# Recognizing the helices and loops of a Trm112 family protein

A surface that mixes aromatic rings, aliphatic side chains, charges and exposed peptide groups poses a problem for a binder, which must cover the nonpolar parts while replacing the water it strips from the polar ones. The Trm112 family protein from Thermofilaceae presented such a surface to a 94-residue minibinder.

Target sequence: MRYYALDVLACPYCHAFPLKLVVLEERRGPMKYPWPSKPFCDYVCAFRGVEVAKCESCECEECFSREVVSGVLVCPKCGRWFAVVEGVPQLLPDEARDFDAERALLSRFREKLERLDPEVARRVFEDSHARETR

Starting binder sequence: SSKKQVMTVKLPKKDSPEEILTVFKDDDGNYIIESEDDGEEVEVDVNDEESKEKAIEFLAKKYNVDEEFLREMTPGIEGYEWLMMLLFAVNKGR

This is the structural model for those sequences.
């Protein structure tokens, strides 16, 4: 997943925008920068974690040299979380998800996620989207 | 056949209506881009150039965006990343 995706991705349940991104694994994978002006994005600079209006260039050349391989997307309104797996955001309805498989894939990042964002770590590893309420 | 939602895209635009697109993937691996406002949709095989051209024409007409702008924003981009850049470019060009 490239960082510019956060400038259009929304929560599949409540359509909230922008989503929060916690980066767990990143690799270098240069992509040609197709836009002649900076900043590339219009609303959010997910690479810098700020609104575009608050950064001059948002370091778009460095941004396009990087790829998010693993991460967590979080809805700012309803708090649902979604995984980025092998560079693909998994913005799926609950009925199409295997939460145990997703948690297993994210488990190697548990300590890192707890350090970066303890609340998101609790939602991923301690709470359950599939937990039935009585 | 069966299709499954795989993402939701919001086209936030200052001074324009916000648009919500739901993207589905079918059993053949094709993507379906559906406007939530009116239910219009386009199917695209991201590995087929004719299919990609039809998706550009559909989105350009629907959102009043220059087709050439959409083509210029997606040169040499393949697969899923092409779809992401296309949807980003639609919002940028409308």
């Amino acid at each position: 997943m490239r960082y510019y995706a956060l400038d259009v991705l929304a929560c599949p349940y409540c359509h909230a925008f922008p989503l929060k991104l916690v980066v767990l694994e990143e690799r270098r994978g240069p992509m040609k920068y197709p836009w002649p002006s900076k900043p590339f994005c219009d609303y959010v600079c997910a690479f810098r974690g700020v609104e575009v209006a608050k950064c001059e260039s948002c370091e778009c050349e460095e941004c396009f040299s990087r790829e998010v391989v693993s991460g967590v997307l979080v809805c700012p309104k309803c708090g649902r979380w979604f995984a980025v797996v092998e560079g693909v955001p998994q913005l799926l309805p609950d009925e199409a998800r295997d939460f145990d498989a997703e948690r297993a894939l994210l488990s190697r990042f548990r300590e890192k996620l707890e350090r970066l964002d303890p609340e998101v770590a609790r939602r991923v590893f301690e709470d359950s989207h599939a937990r039935e309420t009585r | 056949s069966s299709k499954k939602q795989v993402m939701t895209v919001k086209l936030p635009k200052k001074d324009s209506p916000e648009e919500i697109l739901t993207v589905f993937k079918d059993d053949d691996g094709n993507y379906i881009i559906e406007s939530e406002d009116d239910g219009e949709e386009v199917e695209v095989d991201v590995n087929d150039e004719e299919s990609k051209e039809k998706a550009i024409e559909f989105l350009a007409k629907k959102y009043n965006v220059d087709e050439e702008f959409l083509r210029e924003m997606t040169p040499g981009i393949e697969g899923y990343e092409w779809l992401m850049m296309l949807l980003f470019a639609v919002n940028k060009g409308r």

All structures and binding effects described here were computed, not measured. A script chose the substitutions, and each mutant was made from and compared with the template, meaning the best design up to that point.

## The third helix and the first strand

F88L/K92F altered the binder's third helix. F88 had rested against target Y4, D7, F40 and C41, while K92 had touched target W35, hydrogen-bonded to the F40 backbone and formed a salt bridge with D42. Predicted binding was far worse than the template's. L88 lay against target Y4, A5 and V8, and F92 against F40. Phenylalanine could not replace lysine's polar bonds, which probably mattered, although the loss of the ring at position 88 may have contributed.

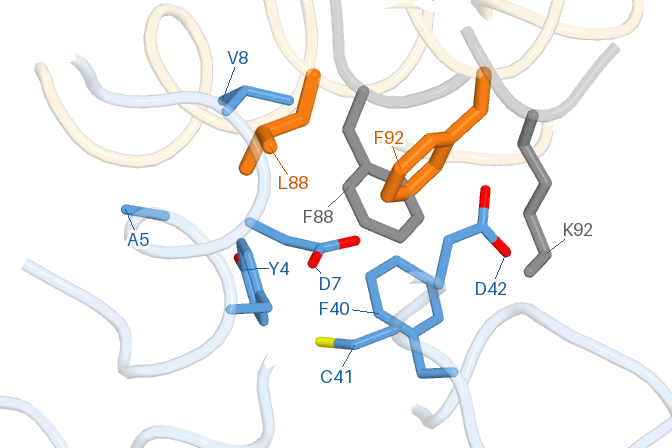
F88L/K92F near target Y4, F40 and D42, with old side chains in gray, new ones in orange and target residues in blue. In every panel, a dashed line is a polar contact in that particular model; the text goes by what most predictions agree on, which may be fewer bonds.

I20T/K92V replaced the same lysine and a second-strand isoleucine that had touched target H15. This mutant was expected to bind less tightly than the template. T20 only grazed target H15, and V92 hardly reached target F40. Both side chains were probably too short for their sites, and valine offered no charge to target D42.

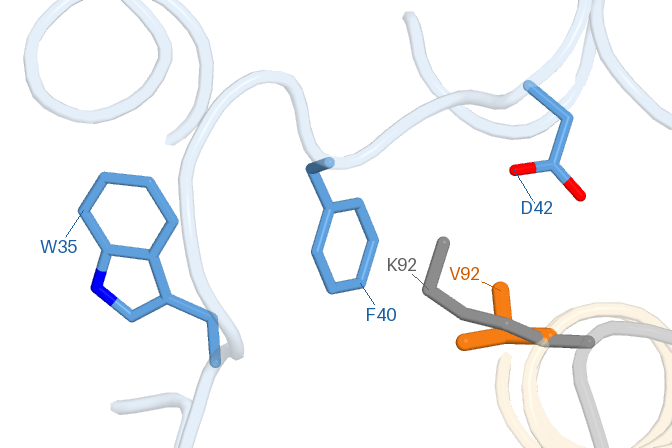
K92V with target W35, F40 and D42.

V6P/E81I changed a first-strand valine beside target L92 and a third-helix glutamate that had contacted target Y4 and M31, hydrogen-bonding to the tyrosine. With these substitutions, the modelled target was engaged far less well. P6 still met target L92 and I81 met M31, but the bond to Y4 vanished and binder Y80 left target V88 and P89. Either the missing carboxylate or the proline, which restricts a strand and lacks an amide hydrogen, could have been responsible.

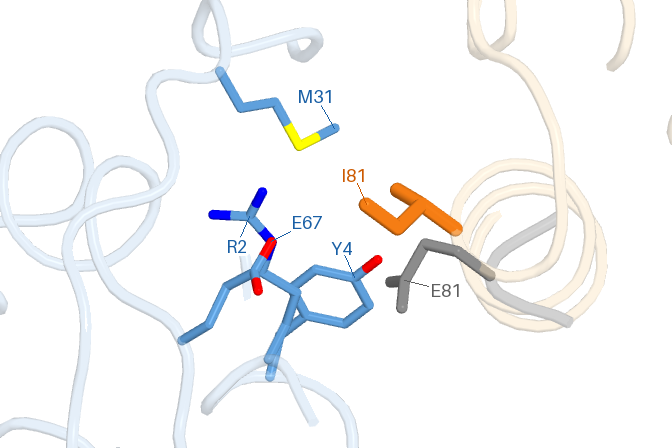
E81I with target R2, Y4, M31 and E67.

Q5M/F69M put methionines where the first strand had touched target P93 and the second helix had touched target W35. Introducing them left the predicted affinity about unchanged, and the template was kept. Each methionine took over its predecessor's contact, suggesting that a flexible nonpolar chain served about equally well against these rings.

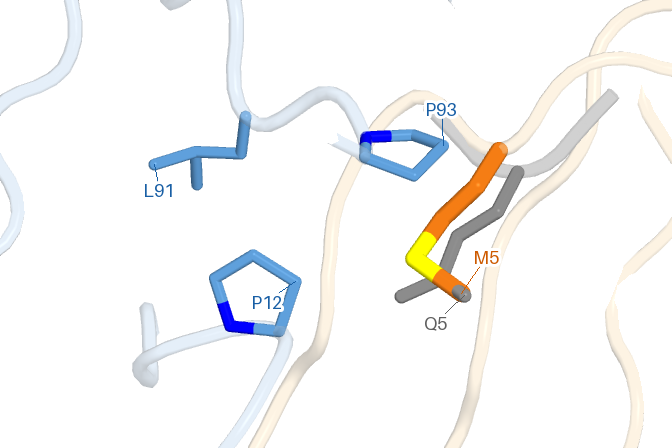
Q5M with target P12, L91 and P93.

M84L/F88W changed the methionine lying on target Y4, A5 and L9, together with the phenylalanine a turn away, on target Y4, D7, F40 and C41. The computed effect on binding was unfavorable. L84 reached only target Y4, W88 met Y4, V8 and F40, and binder K92 lost its hydrogen bond to the target backbone. Both positions remained hydrophobic, so a poorer match of shape was the likely cause.

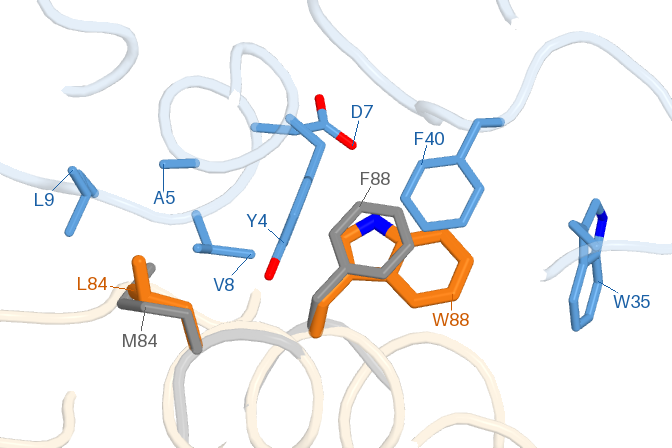
M84L/F88W with target Y4, A5, V8, L9 and F40.

Q5R/K13R replaced the glutamine on target P93 and a loop lysine whose backbone had hydrogen-bonded to target Y43. The model estimated no appreciable change in binding, and neither substitution was retained. R5 stayed on target P93, R13 only brushed Y43, and binder E81 gained contact with target R2. The aliphatic stem of arginine probably stood in for that of glutamine.

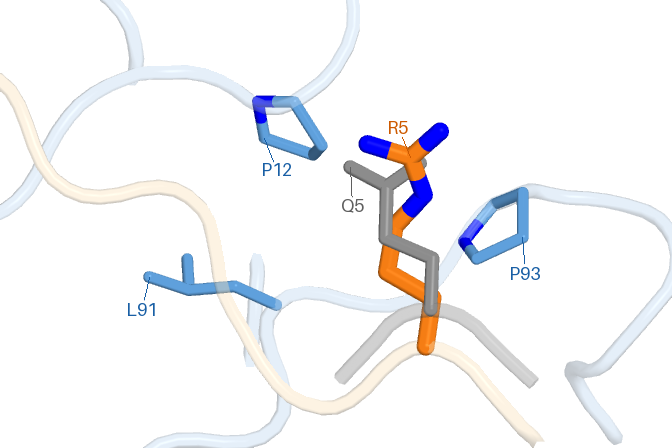
Q5R with target P12, L91 and P93.

## The loop after the first strand

In K10R/K13E, the old K10 had paired its backbone with target V8 and leaned on F17, while K13 had bonded to target Y43. Predicted binding was on par with that of the template, which stayed in place. R10 preserved the lysine's contacts, whereas E13 made no lasting ones. Binder P12 lost its hydrogen bond to target Y43, but binder K14 gained a salt bridge with target D42, perhaps in compensation.

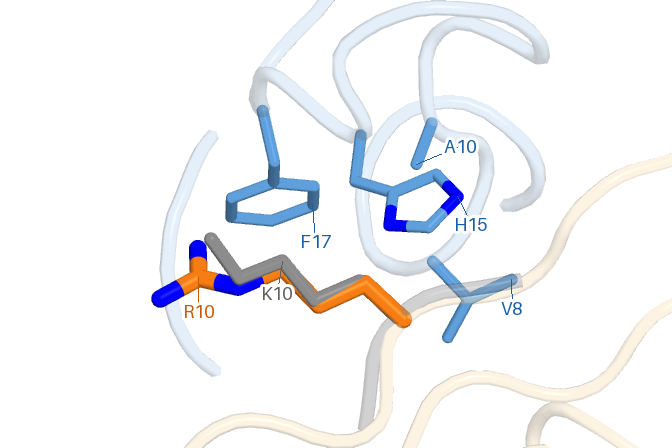
K10R with target V8, A10, H15 and F17.

P12M/I20M replaced the binder's loop proline, which had touched target F17 and Y43, and the isoleucine on target H15. This mutant was predicted to bind more tightly and became the template. The methionines kept those contacts, including the backbone hydrogen bond to target Y43. Binder E36 now hydrogen-bonded to target H15 and binder N91 reached target V8, while binder K10 and K92 left target F17 and W35, respectively. More flexible residues may have let the neighboring interface settle, but their individual contributions were not separated.

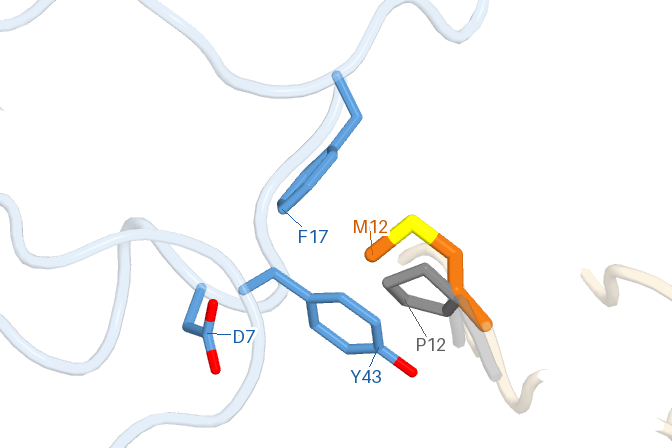
P12M with target D7, F17 and Y43.

## Contacts near the two ends of the binder

T8F/K92L changed a strand threonine that had touched target A10 and P12, and the lysine bonded to target F40 and D42. With this pair in place, the target was engaged less well in the prediction. F8 kept the threonine's contacts, including backbone pairing with target A10, and added H15, which lost its hydrogen bond to binder E36. L92 lay on target W35. The added nonpolar contact apparently did not repay the lost polar bonds.

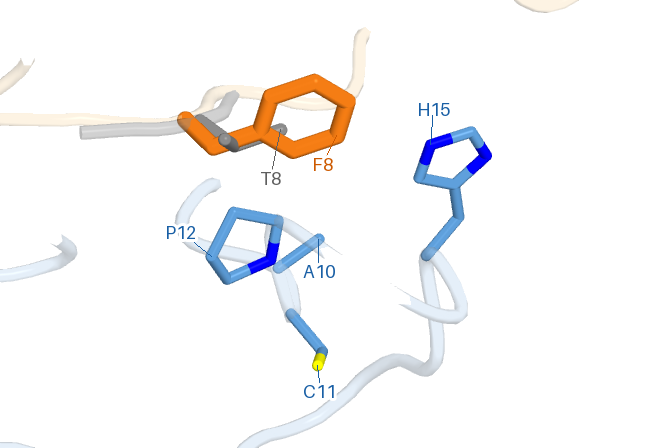
T8F with target A10, C11, P12 and H15.

Y80K/K92F removed the same lysine and a third-helix tyrosine that had covered target V88 and P89. Introducing the pair sharply decreased predicted affinity. The binder could not be placed reliably, so no new contacts could be assigned. Setting a charge against a nonpolar patch while removing the partner of target D42 was a plausible cause.

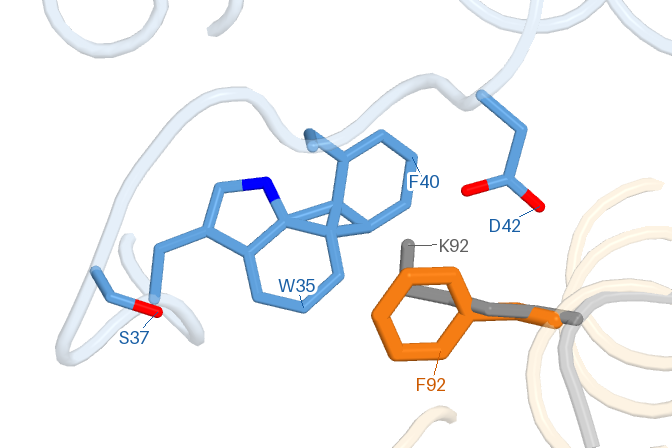
K92F with target W35, S37, F40 and D42.

K4V/F69W changed residues in the first strand and second helix, neither of which had touched the target consistently in this template. The computed effect on binding was favorable, and the mutant became the template. V4 merely skimmed target A96 and W69 found no stable partner, although binder V6 and K10 regained contact with target L92 and F17, respectively. The new side chains' contacts did not explain the gain. Valine's preference for strands, or tryptophan packing within the binder, might have helped.

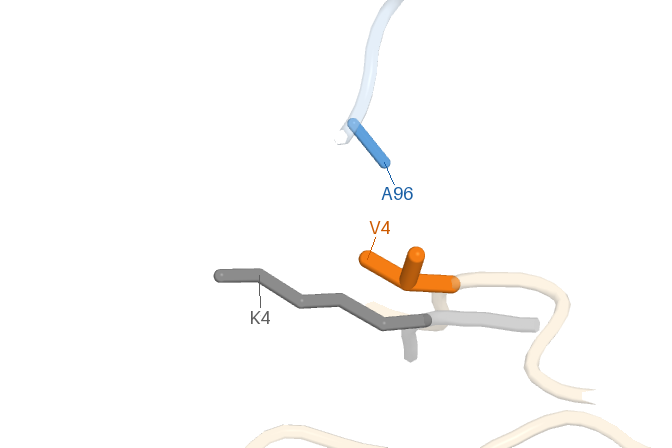
K4V with target A96.

K10R/A89M replaced a third-helix alanine with no lasting target contact, and the lysine that by now had bonded to the backbones of target V8 and H15 and touched F17. The model estimated that binding was essentially unchanged, so the template stood. M89 reached target W35 and F40, but R10 lacked the bond to H15. Binder M73 shifted from target F40 to W35, and binder Q5 and M12 left target P93 and F17, respectively. Gains and losses may have cancelled.

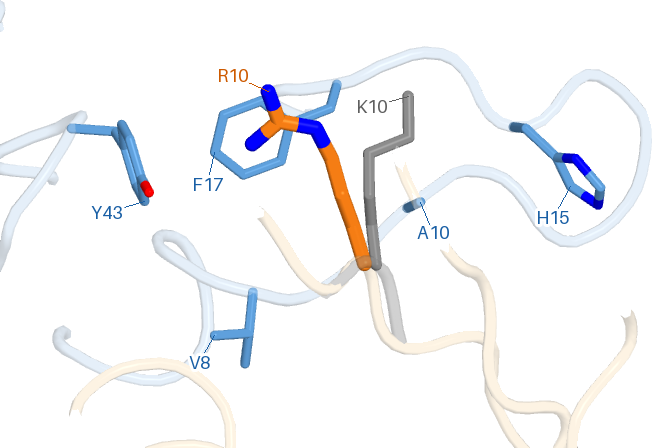
K10R with target V8, H15, F17 and Y43.

Q5F/E81F put aromatic rings in place of the glutamine on target P93 and the glutamate on target Y4 and M31. Predicted binding was far worse than the template's, and no dependable arrangement of the complex emerged. As with V6P/E81I, loss of the carboxylate was a possible cause, though the ring at position 5 could not be excluded.

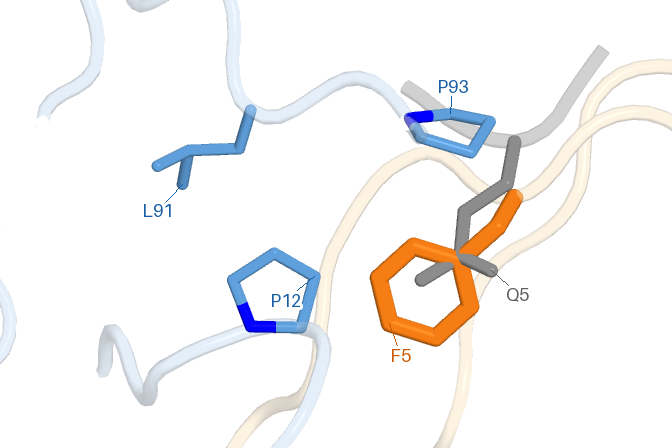
Q5F with target P12, L91 and P93.

## Around target H15, Y4 and P93

V9A/K10R shortened the strand valine that had rested on target V8 and again replaced the lysine beside target V8, H15 and F17. This mutant was expected to bind about as tightly as the template and was not carried forward. A9 scarcely reached target V8, while R10 kept the backbone pairing and the F17 contact but not the bond to H15. The backbone may have mattered more than the side chains along this stretch.

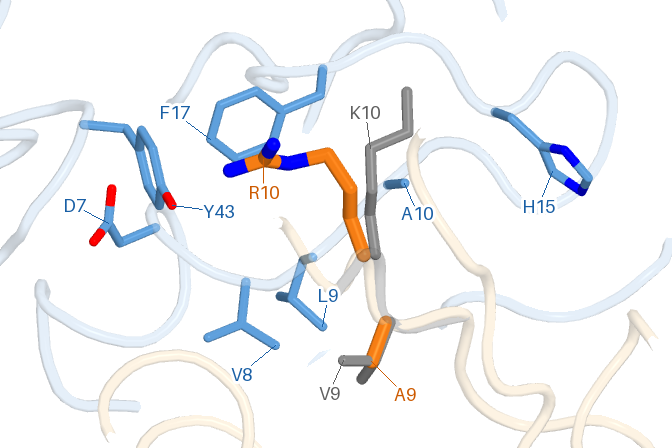
V9A/K10R with target V8, A10, H15 and F17.

K10R/E36V altered that lysine and a loop glutamate, each of which had hydrogen-bonded to target H15. With both replaced, the modelled target was engaged less well. R10 again held target V8 and F17 without bonding to H15, V36 had no persistent contact, and binder V6 left target L92. Because K10R had been tolerated in other mutants, the likelier cause was the nonpolar, branched valine in the loop, alone or together with the arginine.

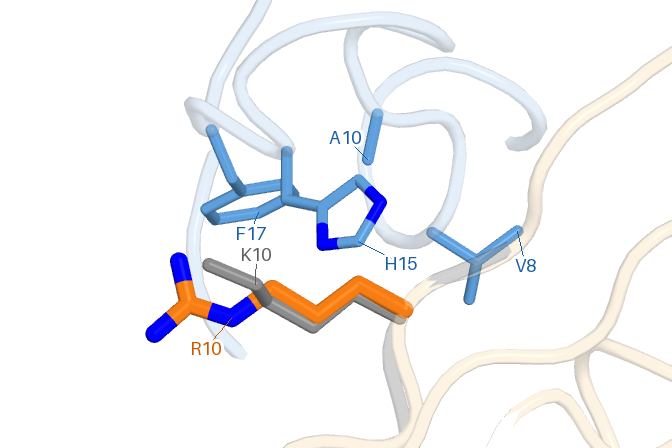
K10R with target V8, A10, H15 and F17.

E36Q/I77L changed the same partner of target H15 and a loop isoleucine on target M31. Introducing them left computed affinity much as it was, and the template was retained. L77 stayed on target M31, while Q36 only brushed H15, suggesting that a polar residue could serve there without the hydrogen bond. Binder E81 exchanged its contacts with target Y4 for a salt bridge with target R2, so its carboxylate still had a partner.

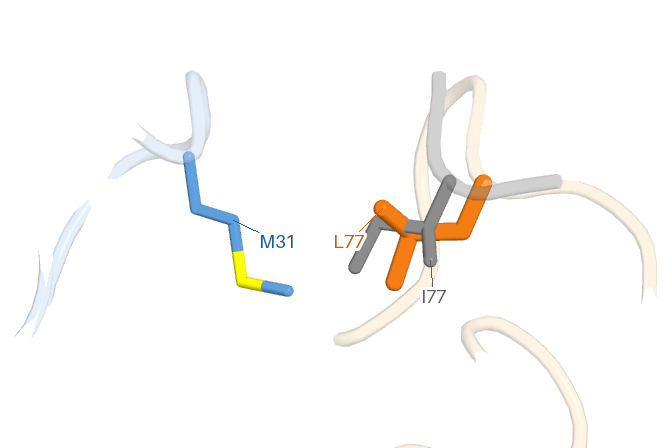
I77L with target M31.

E81Q/M84Y changed the glutamate on target Y4 and M31 and the methionine on target Y4 and A5. The predicted effect on binding was strongly unfavorable. Q81 made only glancing contact with target R2, Y4 and E67, and Y84 lay against P89. Backbone hydrogen bonds from binder V6 to target L91 and from binder M85 to target Y4 also disappeared. The lost charge, the bulkier ring or both probably unseated the helix and disturbed the strand.

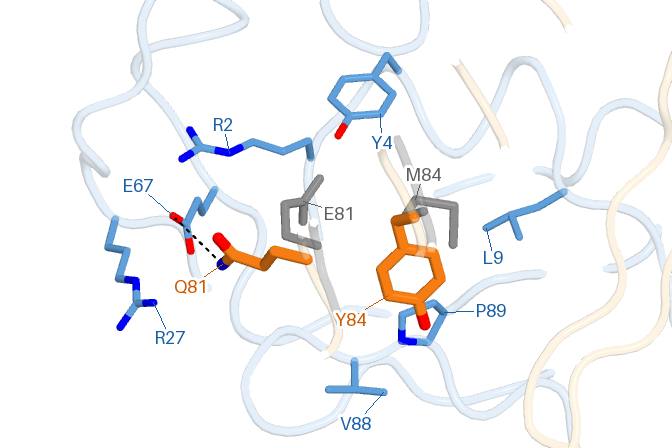
E81Q/M84Y with target R2, Y4, E67 and P89.

Q5Y/W69M replaced the glutamine on target P93 and the tryptophan that had lacked a stable target contact. The model estimated that binding was greatly diminished. Y5 stayed on target P93 and M69 reached W35, but binder V6, T8 and K10 stopped packing against target L92, A10 and F17, respectively. Gains elsewhere included a salt bridge from binder K13 to target D42. A ring at position 5 may have shifted the strand, or an indirect benefit of W69 may have been lost.

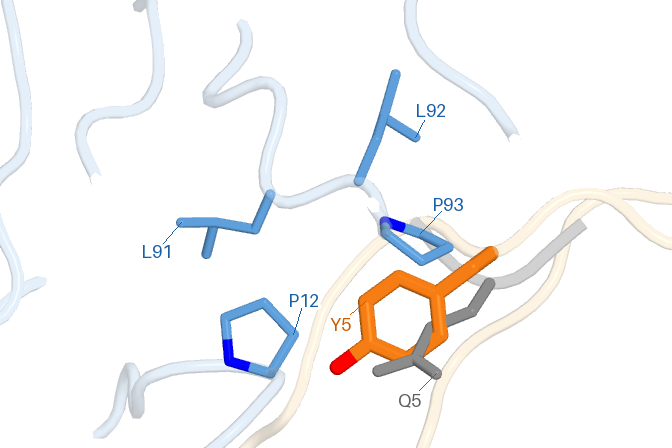
Q5Y with target P12, L91, L92 and P93.

M20Q/I77V changed the methionine on target H15 and the isoleucine on target M31. Predicted binding was far worse than the template's. Q20 touched and hydrogen-bonded to target H15, while binder E36 lost its own bond to that residue. V77 left target M31 and only grazed K32, and binder V6 and M7 lost their hold on target L91. Reduced nonpolar packing at either substituted site may have outweighed the new hydrogen bond.

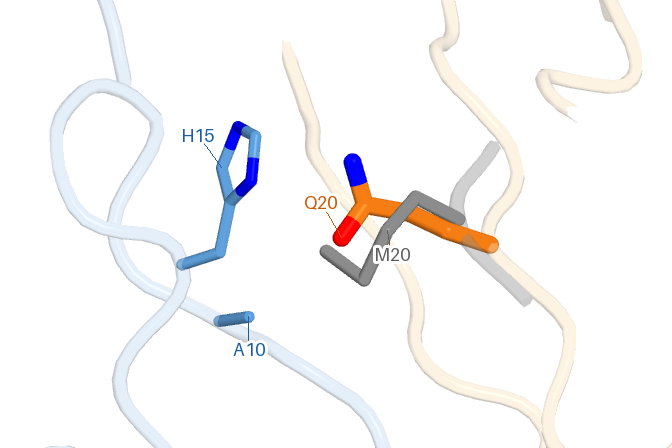
M20Q with target A10 and H15.

## The interface as a whole

The best design carried K4V/P12M/I20M/F69W. It was predicted to bind far better than the starting design, and its interface was modelled with confidence.

Final binder sequence: SSKVQVMTVKLMKKDSPEEMLTVFKDDDGNYIIESEDDGEEVEVDVNDEESKEKAIEFLAKKYNVDEEWLREMTPGIEGYEWLMMLLFAVNKGR

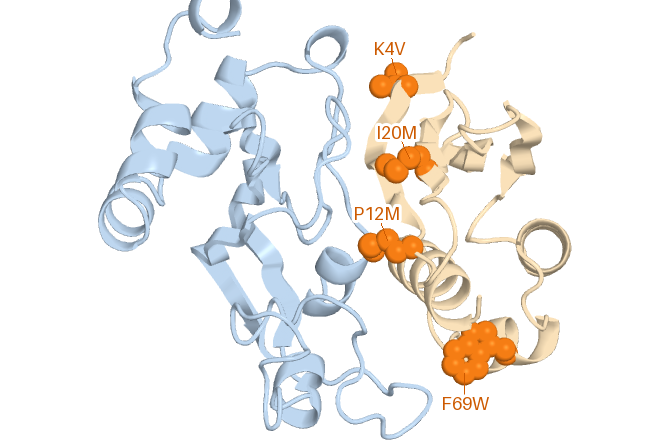
The final complex, with the target in pale blue, the binder in pale orange and the side chains that differ from the start as orange spheres.

The predictions favored a binder that held this target with both a strand and a helix. Binder V6, T8 and K10 paired their backbones with target L91, A10 and V8, respectively. On the helix, the preferred residues were an aromatic Y80 over target V88 and P89, an acidic E81 within reach of target Y4 or R2, flexible M84 and M85 with a phenyl ring at 88 around target Y4, and a cationic K92 beside target D42 and the F40 backbone.

Around this core, the predictions favored methionines at binder positions 12 and 20 against target F17, Y43 and H15, a polar residue at 36, and isoleucine or leucine at 77 to reach target M31. Binder V4 and W69 were favored as a pair despite little direct contact. Mutants that removed the charge at 81 or 92, reshaped 84 or 88, or put an aromatic ring at 5 were all predicted to bind less well. Those were the changes to avoid, with the caution that each was tested only alongside another substitution.